Researcher: The target is 50S ribosomal protein L7ae from Negativicutes: MNDQKLASLLGLAQKAGKIASGELSVEKAVKSGKARLIIIASDSSDGTKKKYRDMSQYYQVPLHEVLTKQQLGNCIGKEYRAALTIVDKGFSNAVLKALMQ

The starting nanobody, numbered sequentially along its chain, is: QVQLQESGGGSVQAGGSLKLSCAASGRTTNFAFMGWFRQAPGQDREFVATIRRDGTAIYADSVKGRFTISRDNAKNTGYLQMNSLKPEDTAVYYCAAIESVVYVSRESYPYWGQGTQVTVSS

Modeller: All structures and binding outcomes here are computed predictions, not measurements.

Researcher: Is the nanobody with T50P and S100N a stronger binder than the starting reference?

Modeller: No, it is predicted to be weaker. In CDR2, proline keeps threonine's contact with target M100. In CDR3, the longer asparagine loses serine's hydrogen bond to target Q57, and binder R106 and Y109 slip off target M100. Either mutation could be responsible.

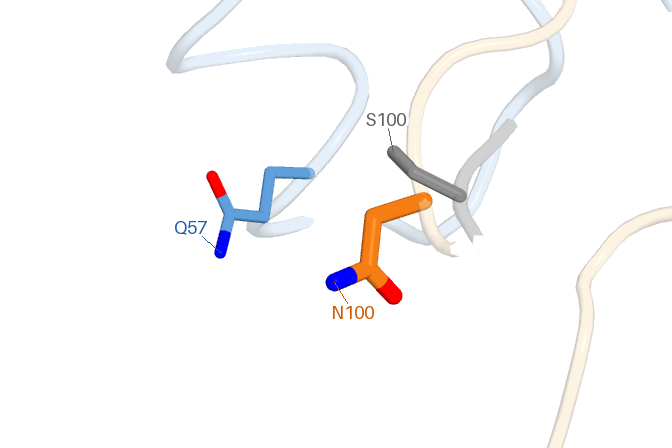
S100N beside target Q57, with the old side chain gray, the new one orange and target residues blue, as in all close-ups. These views use one predicted model apiece and draw its polar contacts as dashes; the text goes by what most predictions agree on, which may be fewer bonds.

Researcher: What's the binding verdict on T56Y with Y59D, both in CDR2?

Modeller: Unfavorable, with weaker binding predicted. Tyrosine reaches further than threonine, resting on target N93 and L96 and bonding to the N93 backbone. But aspartate drops a faint contact with target K97, and binder V104 and R106 lose backbone hydrogen bonds, which may outweigh that gain.

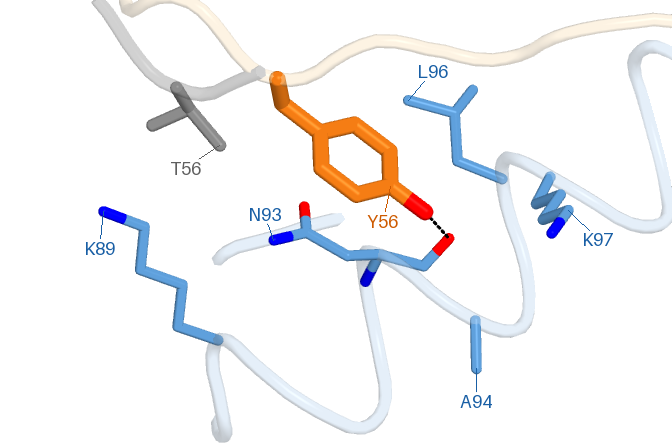
T56Y near target K89, N93, L96 and K97.

Researcher: Do V102T, Y103V and V104S in CDR3 make the binder stickier?

Modeller: No, far less sticky in the prediction, which finds no reliable binding arrangement. The original residues cover target R53 and P62 and pair with the backbone of strand residue L63. Shrinking the tyrosine and making both valines polar plausibly undermines that patch.

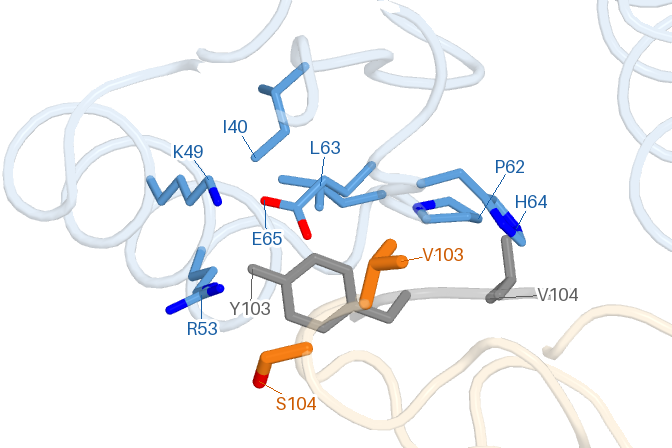
Y103V and V104S near target R53, P62, L63, H64 and E65.

Researcher: Is the binder improved by Y103D and Y109F in CDR3?

Modeller: It appears so: predicted binding improves greatly, and this becomes the reference. Tyrosine 103 hydrogen-bonds to target R53, E65 and the L63 backbone, whereas aspartate only grazes L63. Phenylalanine 109 stays against target M100, a greasy partner that needs no hydroxyl. These contacts don't explain so large a gain.

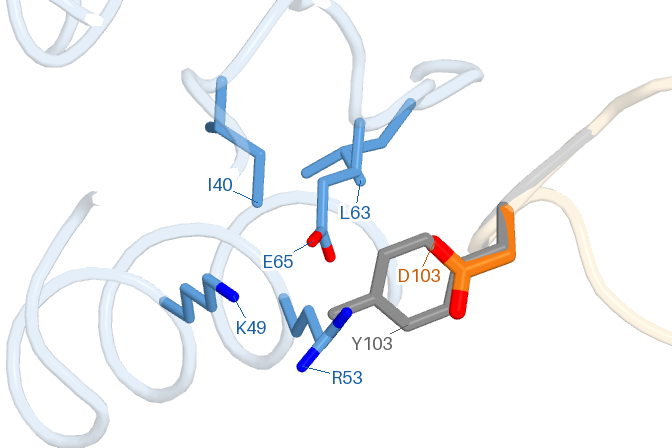
Y103D near target R53, L63 and E65.

Researcher: Is the variant with R52L, T56N and Y59L in CDR2 stronger than the reference?

Modeller: Yes, stronger as modelled, and all three carry forward. Asparagine's amide turns a glancing contact with target N93 into a hydrogen bond, and binder R106 gains one to the target M100 backbone. Leucine 52 touches target P62 less than arginine does, while position 59 still just brushes target K97. No single mutation can take the credit.

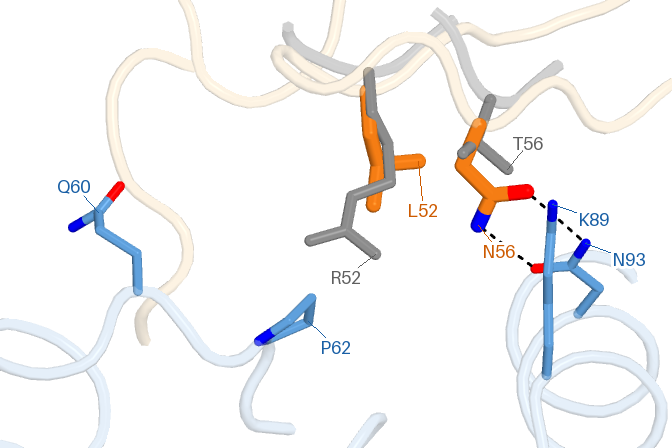
R52L and T56N near target Q60, P62, K89 and N93.

Researcher: What's the verdict on S100A with F109L?

Modeller: Strongly unfavorable for predicted binding, and the nanobody docks differently. Alanine has no hydroxyl to bond with target Q57 and ends up grazing target S8. Leucine loses the ring's hold on target M100.

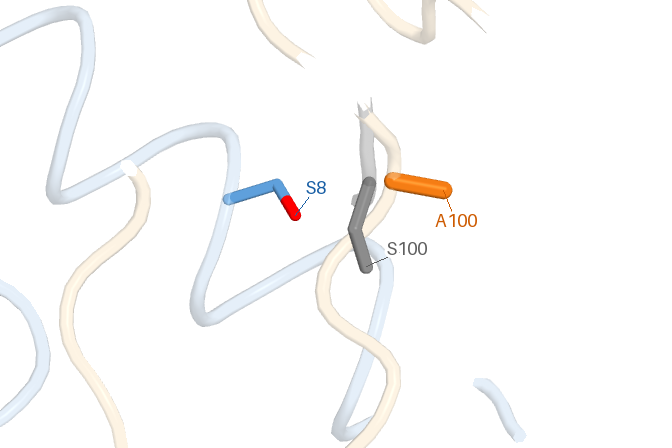
S100A near target S8, with the old binder overlaid on the new pose.

Researcher: Do V101I, V104A and F109Y make it stickier?

Modeller: No, the model has it less sticky. Isoleucine keeps the backbone bond to target L63 but trades target Q60 and V61 for Q57, to which binder S100 no longer bonds. Alanine loses valine's backbone bonds to target L63 and H64, perhaps because a smaller side chain steadies the loop less. Tyrosine still meets target M100.

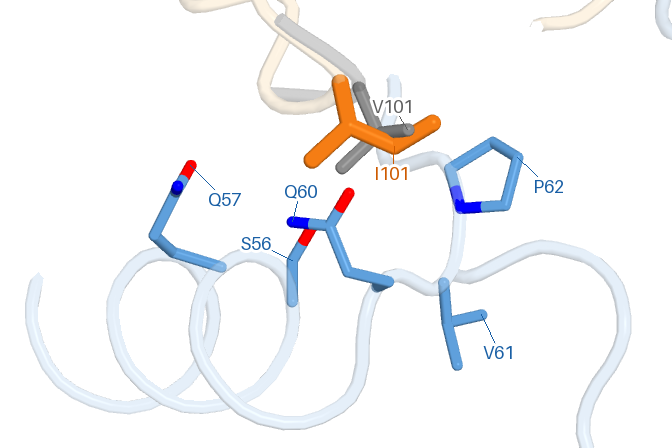
V101I near target Q57, Q60, V61 and P62.

Researcher: Is it improved by N56S and S100L?

Modeller: It appears not; predicted binding worsens sharply, with no trustworthy placement. Both original residues make hydrogen bonds, to target N93 and Q57 respectively. Serine may be too short for the first, and leucine's side chain cannot make the second.

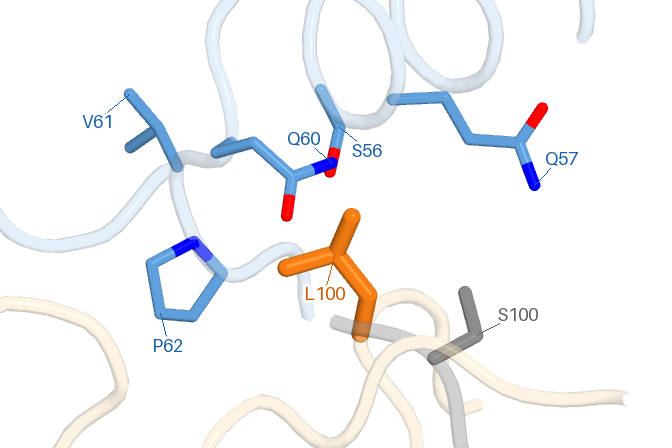
S100L near target S56, Q57 and Q60.

Researcher: Is the V101E, R106K variant a stronger binder?

Modeller: No, it is predicted to be far weaker and finds no convincing fit. Valine lies against target Q60, V61 and P62, a largely nonpolar spot where a carboxylate is probably costly. Lysine keeps the charge of the arginine that sits on target M100, making it the milder change.

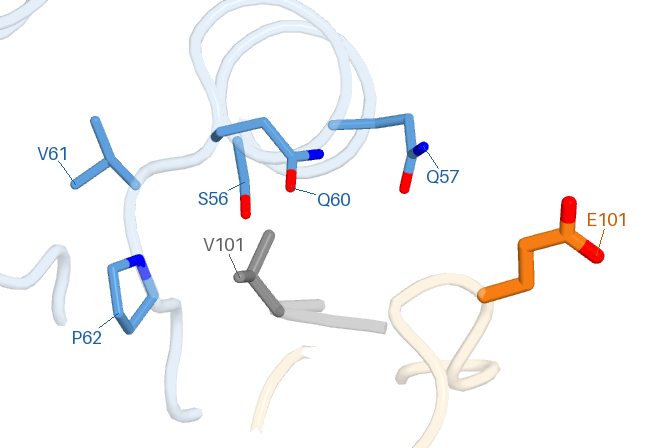
V101E near target Q60, V61 and P62, with the variant overlaid on the earlier design's pose.

Researcher: What's the binding verdict on V101G with R106Y?

Modeller: Very unfavorable, by prediction. Glycine gives up valine's packing on target Q60, V61 and P62 and its backbone bond to L63, suggesting that the loop needs a side chain here. Tyrosine keeps arginine's backbone bond to target L99 but loses its contacts with target M100.

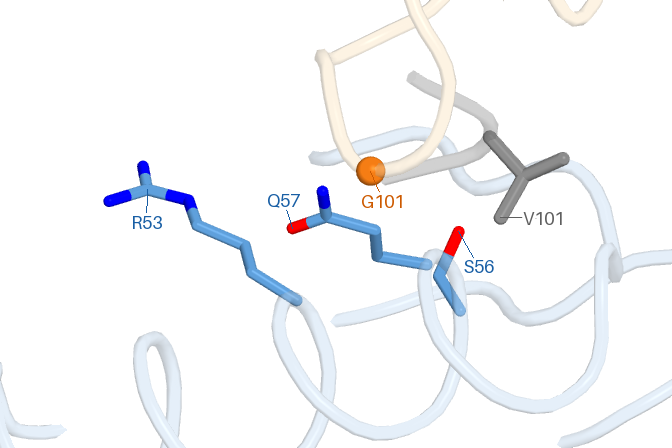
V101G near target R53, S56 and Q57, with the old binder overlaid on the new pose.

Researcher: Do E107R and P110E in CDR3 make it stickier?

Modeller: Yes, stickier as computed, giving a new reference. Neither position steadily touches the target before or after, so the effect may come through loop shape. Binder V104 gains packing on target P62. Binder D103, which in the outgoing reference's prediction salt-bridges target R53 and bonds to the L63 backbone, loses both links but escapes the like charge of target E65.

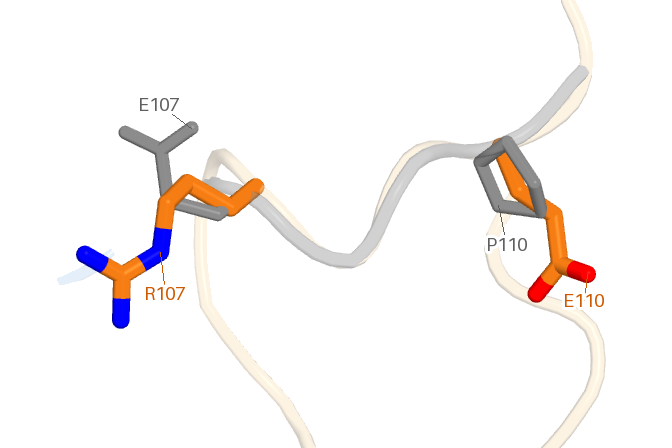
E107R and P110E, with no target residue close enough to draw.

Researcher: Is it improved by V101Y and R106W?

Modeller: It appears not; predicted binding hardly changes, so the reference stays. Tyrosine preserves valine's contacts and adds a backbone hydrogen bond with target S56. Tryptophan still covers target M100 but no longer bonds to its backbone, and binder R53 loses its bond to target Q60. Gains and losses may cancel.

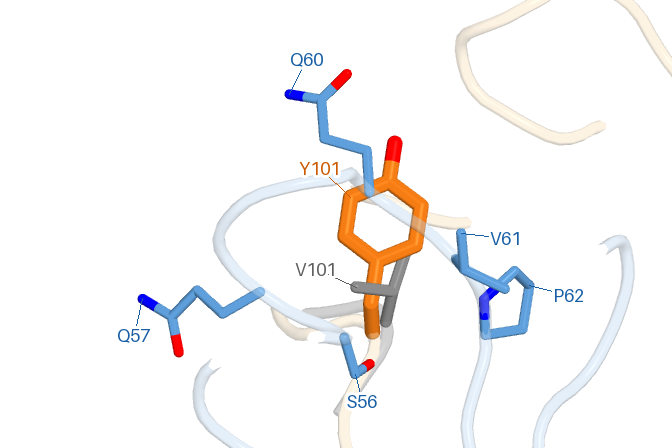
V101Y near target S56, Q60, V61 and P62.

Researcher: Is the N56T, V102T variant stronger?

Modeller: No, equivalent in the model. Threonine 56 exchanges the hydrogen bond to target N93 for packing on K89, so that bond seems dispensable. Threonine 102, shaped like valine, stays on target Q57, adds S56 and swaps packing on target R53 for a backbone hydrogen bond.

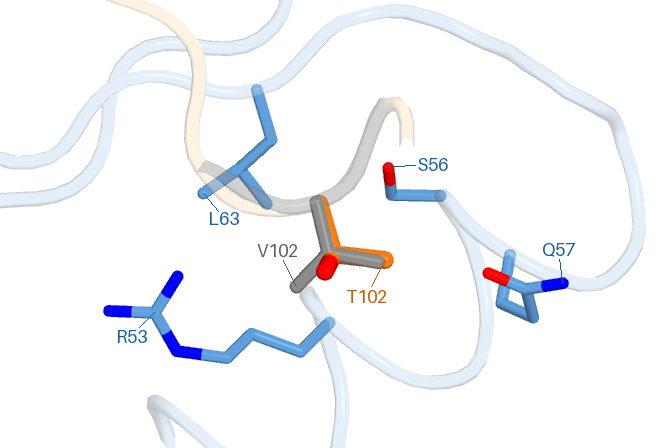
V102T near target R53, S56 and Q57.

Researcher: What's the verdict on L59D with V104Q?

Modeller: Unfavorable: binding is predicted to weaken. Aspartate gains a backbone hydrogen bond with target K97, which leucine only skims. But glutamine leaves target P62, L63 and H64 for target R53, and binder R106 releases target L99 and M100. The long polar side chain may pull CDR3 out of register.

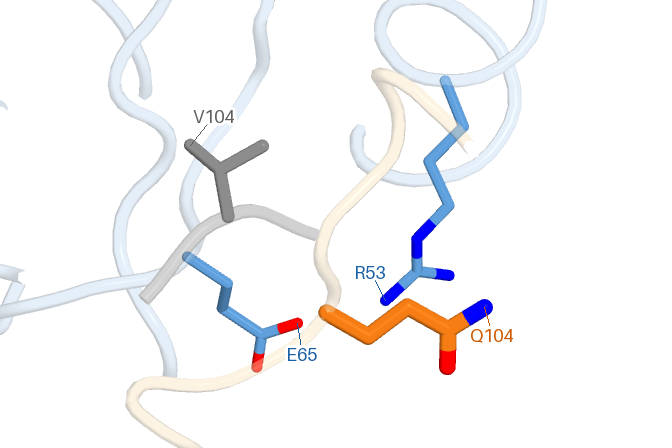
V104Q near target R53 and E65, with the old binder overlaid on the new pose.

Researcher: Do A57G in CDR2 and V101Y make it stickier?

Modeller: No, about equally sticky by prediction. Glycine, like alanine, only grazes target N93. Tyrosine again keeps valine's contacts and bonds with target S56, while binder R53 again loses target Q60. The site seems to accept a ring without rewarding it.

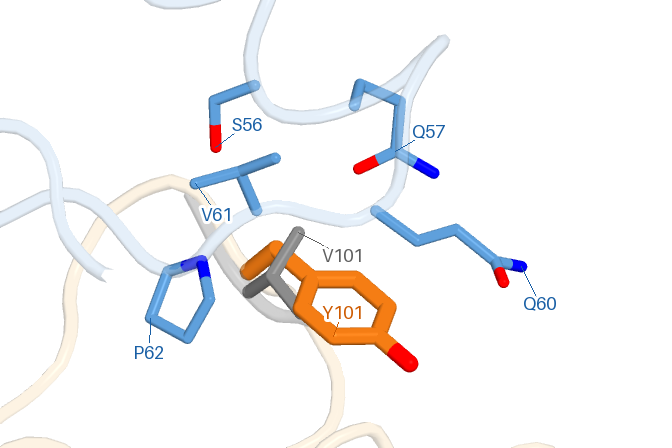
V101Y beside target S56, Q60, V61 and P62.

Researcher: Is it improved by S100T and V104L?

Modeller: It appears not; modelled binding is much worse. Despite its hydroxyl, threonine loses the bond to target Q57. Leucine keeps the backbone bond to target L63 but loses P62 and H64, and binder V101 unpairs from L63. Both positions may be sensitive to extra bulk.

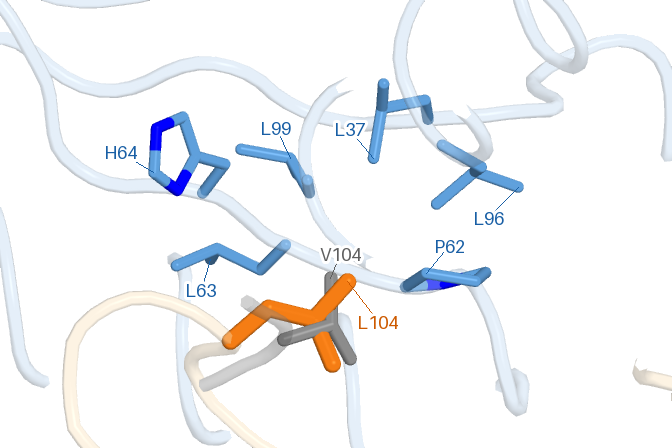
V104L near target P62, L63 and H64.

Researcher: Is the I58F, S100G, F109H variant stronger?

Modeller: No, far weaker in the prediction, with no dependable complex. A ring might crowd the CDR2 isoleucine's seat on target N93, L96 and K97. Glycine removes the hydroxyl that bonds to target Q57, and histidine offers target M100 a more polar partner. Their effects can't be separated.

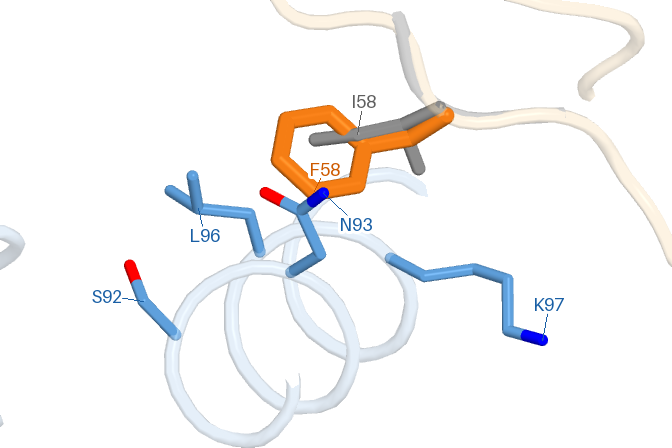
I58F near target N93, L96 and K97, with the variant overlaid on the earlier design's pose.

Researcher: What's the binding verdict on R53W with N56T in CDR2?

Modeller: Indifferent, with no real change predicted. Tryptophan replaces arginine's hydrogen bond to target Q60 with packing and a bond to its backbone, so positive charge seems unnecessary here. Threonine again trades target N93 for K89.

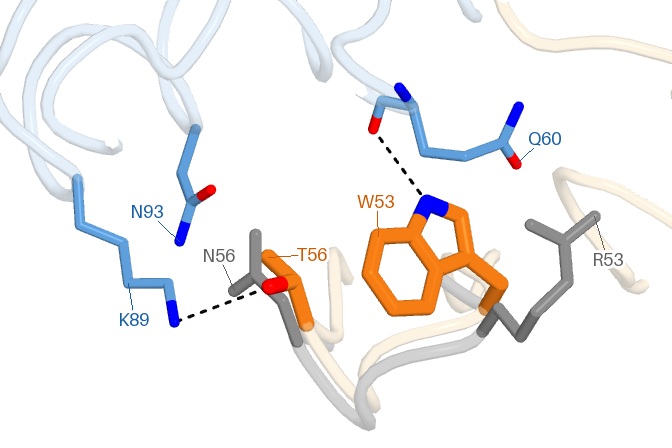
R53W and N56T near target Q60, K89 and N93.

Researcher: Do V102I and R106K make it stickier?

Modeller: No, predicted stickiness is about the same. Isoleucine rests on target R53 and Q57 as valine does. Lysine keeps the link to target L99 and the packing on M100, losing only the bond to the M100 backbone. This tolerance points to V101E as the likelier problem in their earlier pairing.

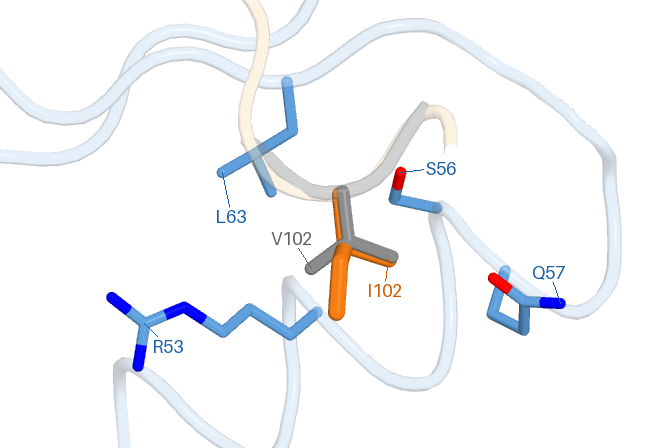
V102I near target R53, S56 and Q57.

Researcher: Which design comes out best?

Modeller: The reference carrying R52L, T56N, Y59L, Y103D, E107R, Y109F and P110E. It is predicted to bind far better than the start, with a confidently modelled interface.

Its sequence is: QVQLQESGGGSVQAGGSLKLSCAASGRTTNFAFMGWFRQAPGQDREFVATILRDGNAILADSVKGRFTISRDNAKNTGYLQMNSLKPEDTAVYYCAAIESVVDVSRRSFEYWGQGTQVTVSS

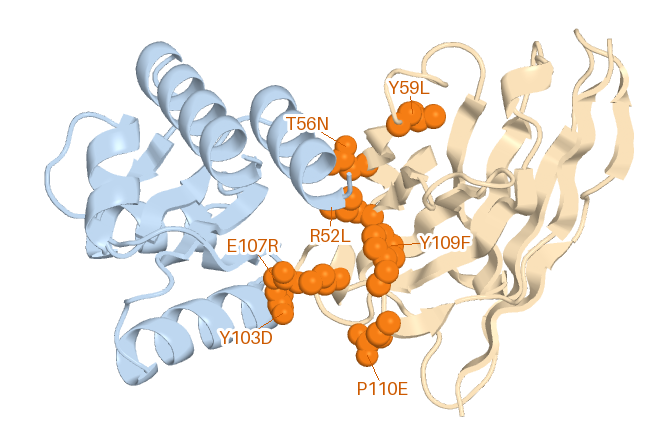
The whole final complex, with the target pale blue, the binder pale orange and side chains that differ from the start as orange spheres.

Researcher: What does this target want from a binder?

Modeller: The predictions favor a CDR3 that pairs with the target's backbone at L63 and H64 while covering P62. That suits valine or tyrosine at binder position 101, valine at 104, and serine at 100 bonding to target Q57. Every round replacing that serine or V104 fares worse, though always alongside other mutations.

They also favor nonpolar cover for the target's final helix: binder F33, F47, F109 and the long side chain at 106 around target M100, and binder I58 on target L96 and K97, with framework D61 salt-bridging K97. Binder positions 53, 56 and 102 are more forgiving, and the best design pairs D103 with F109 and R107 with E110, for reasons the contacts leave unclear.

The predictions argue against glutamate or glycine at binder position 101, aspartate at 59, and new contacts that come at the cost of CDR3's backbone pairing.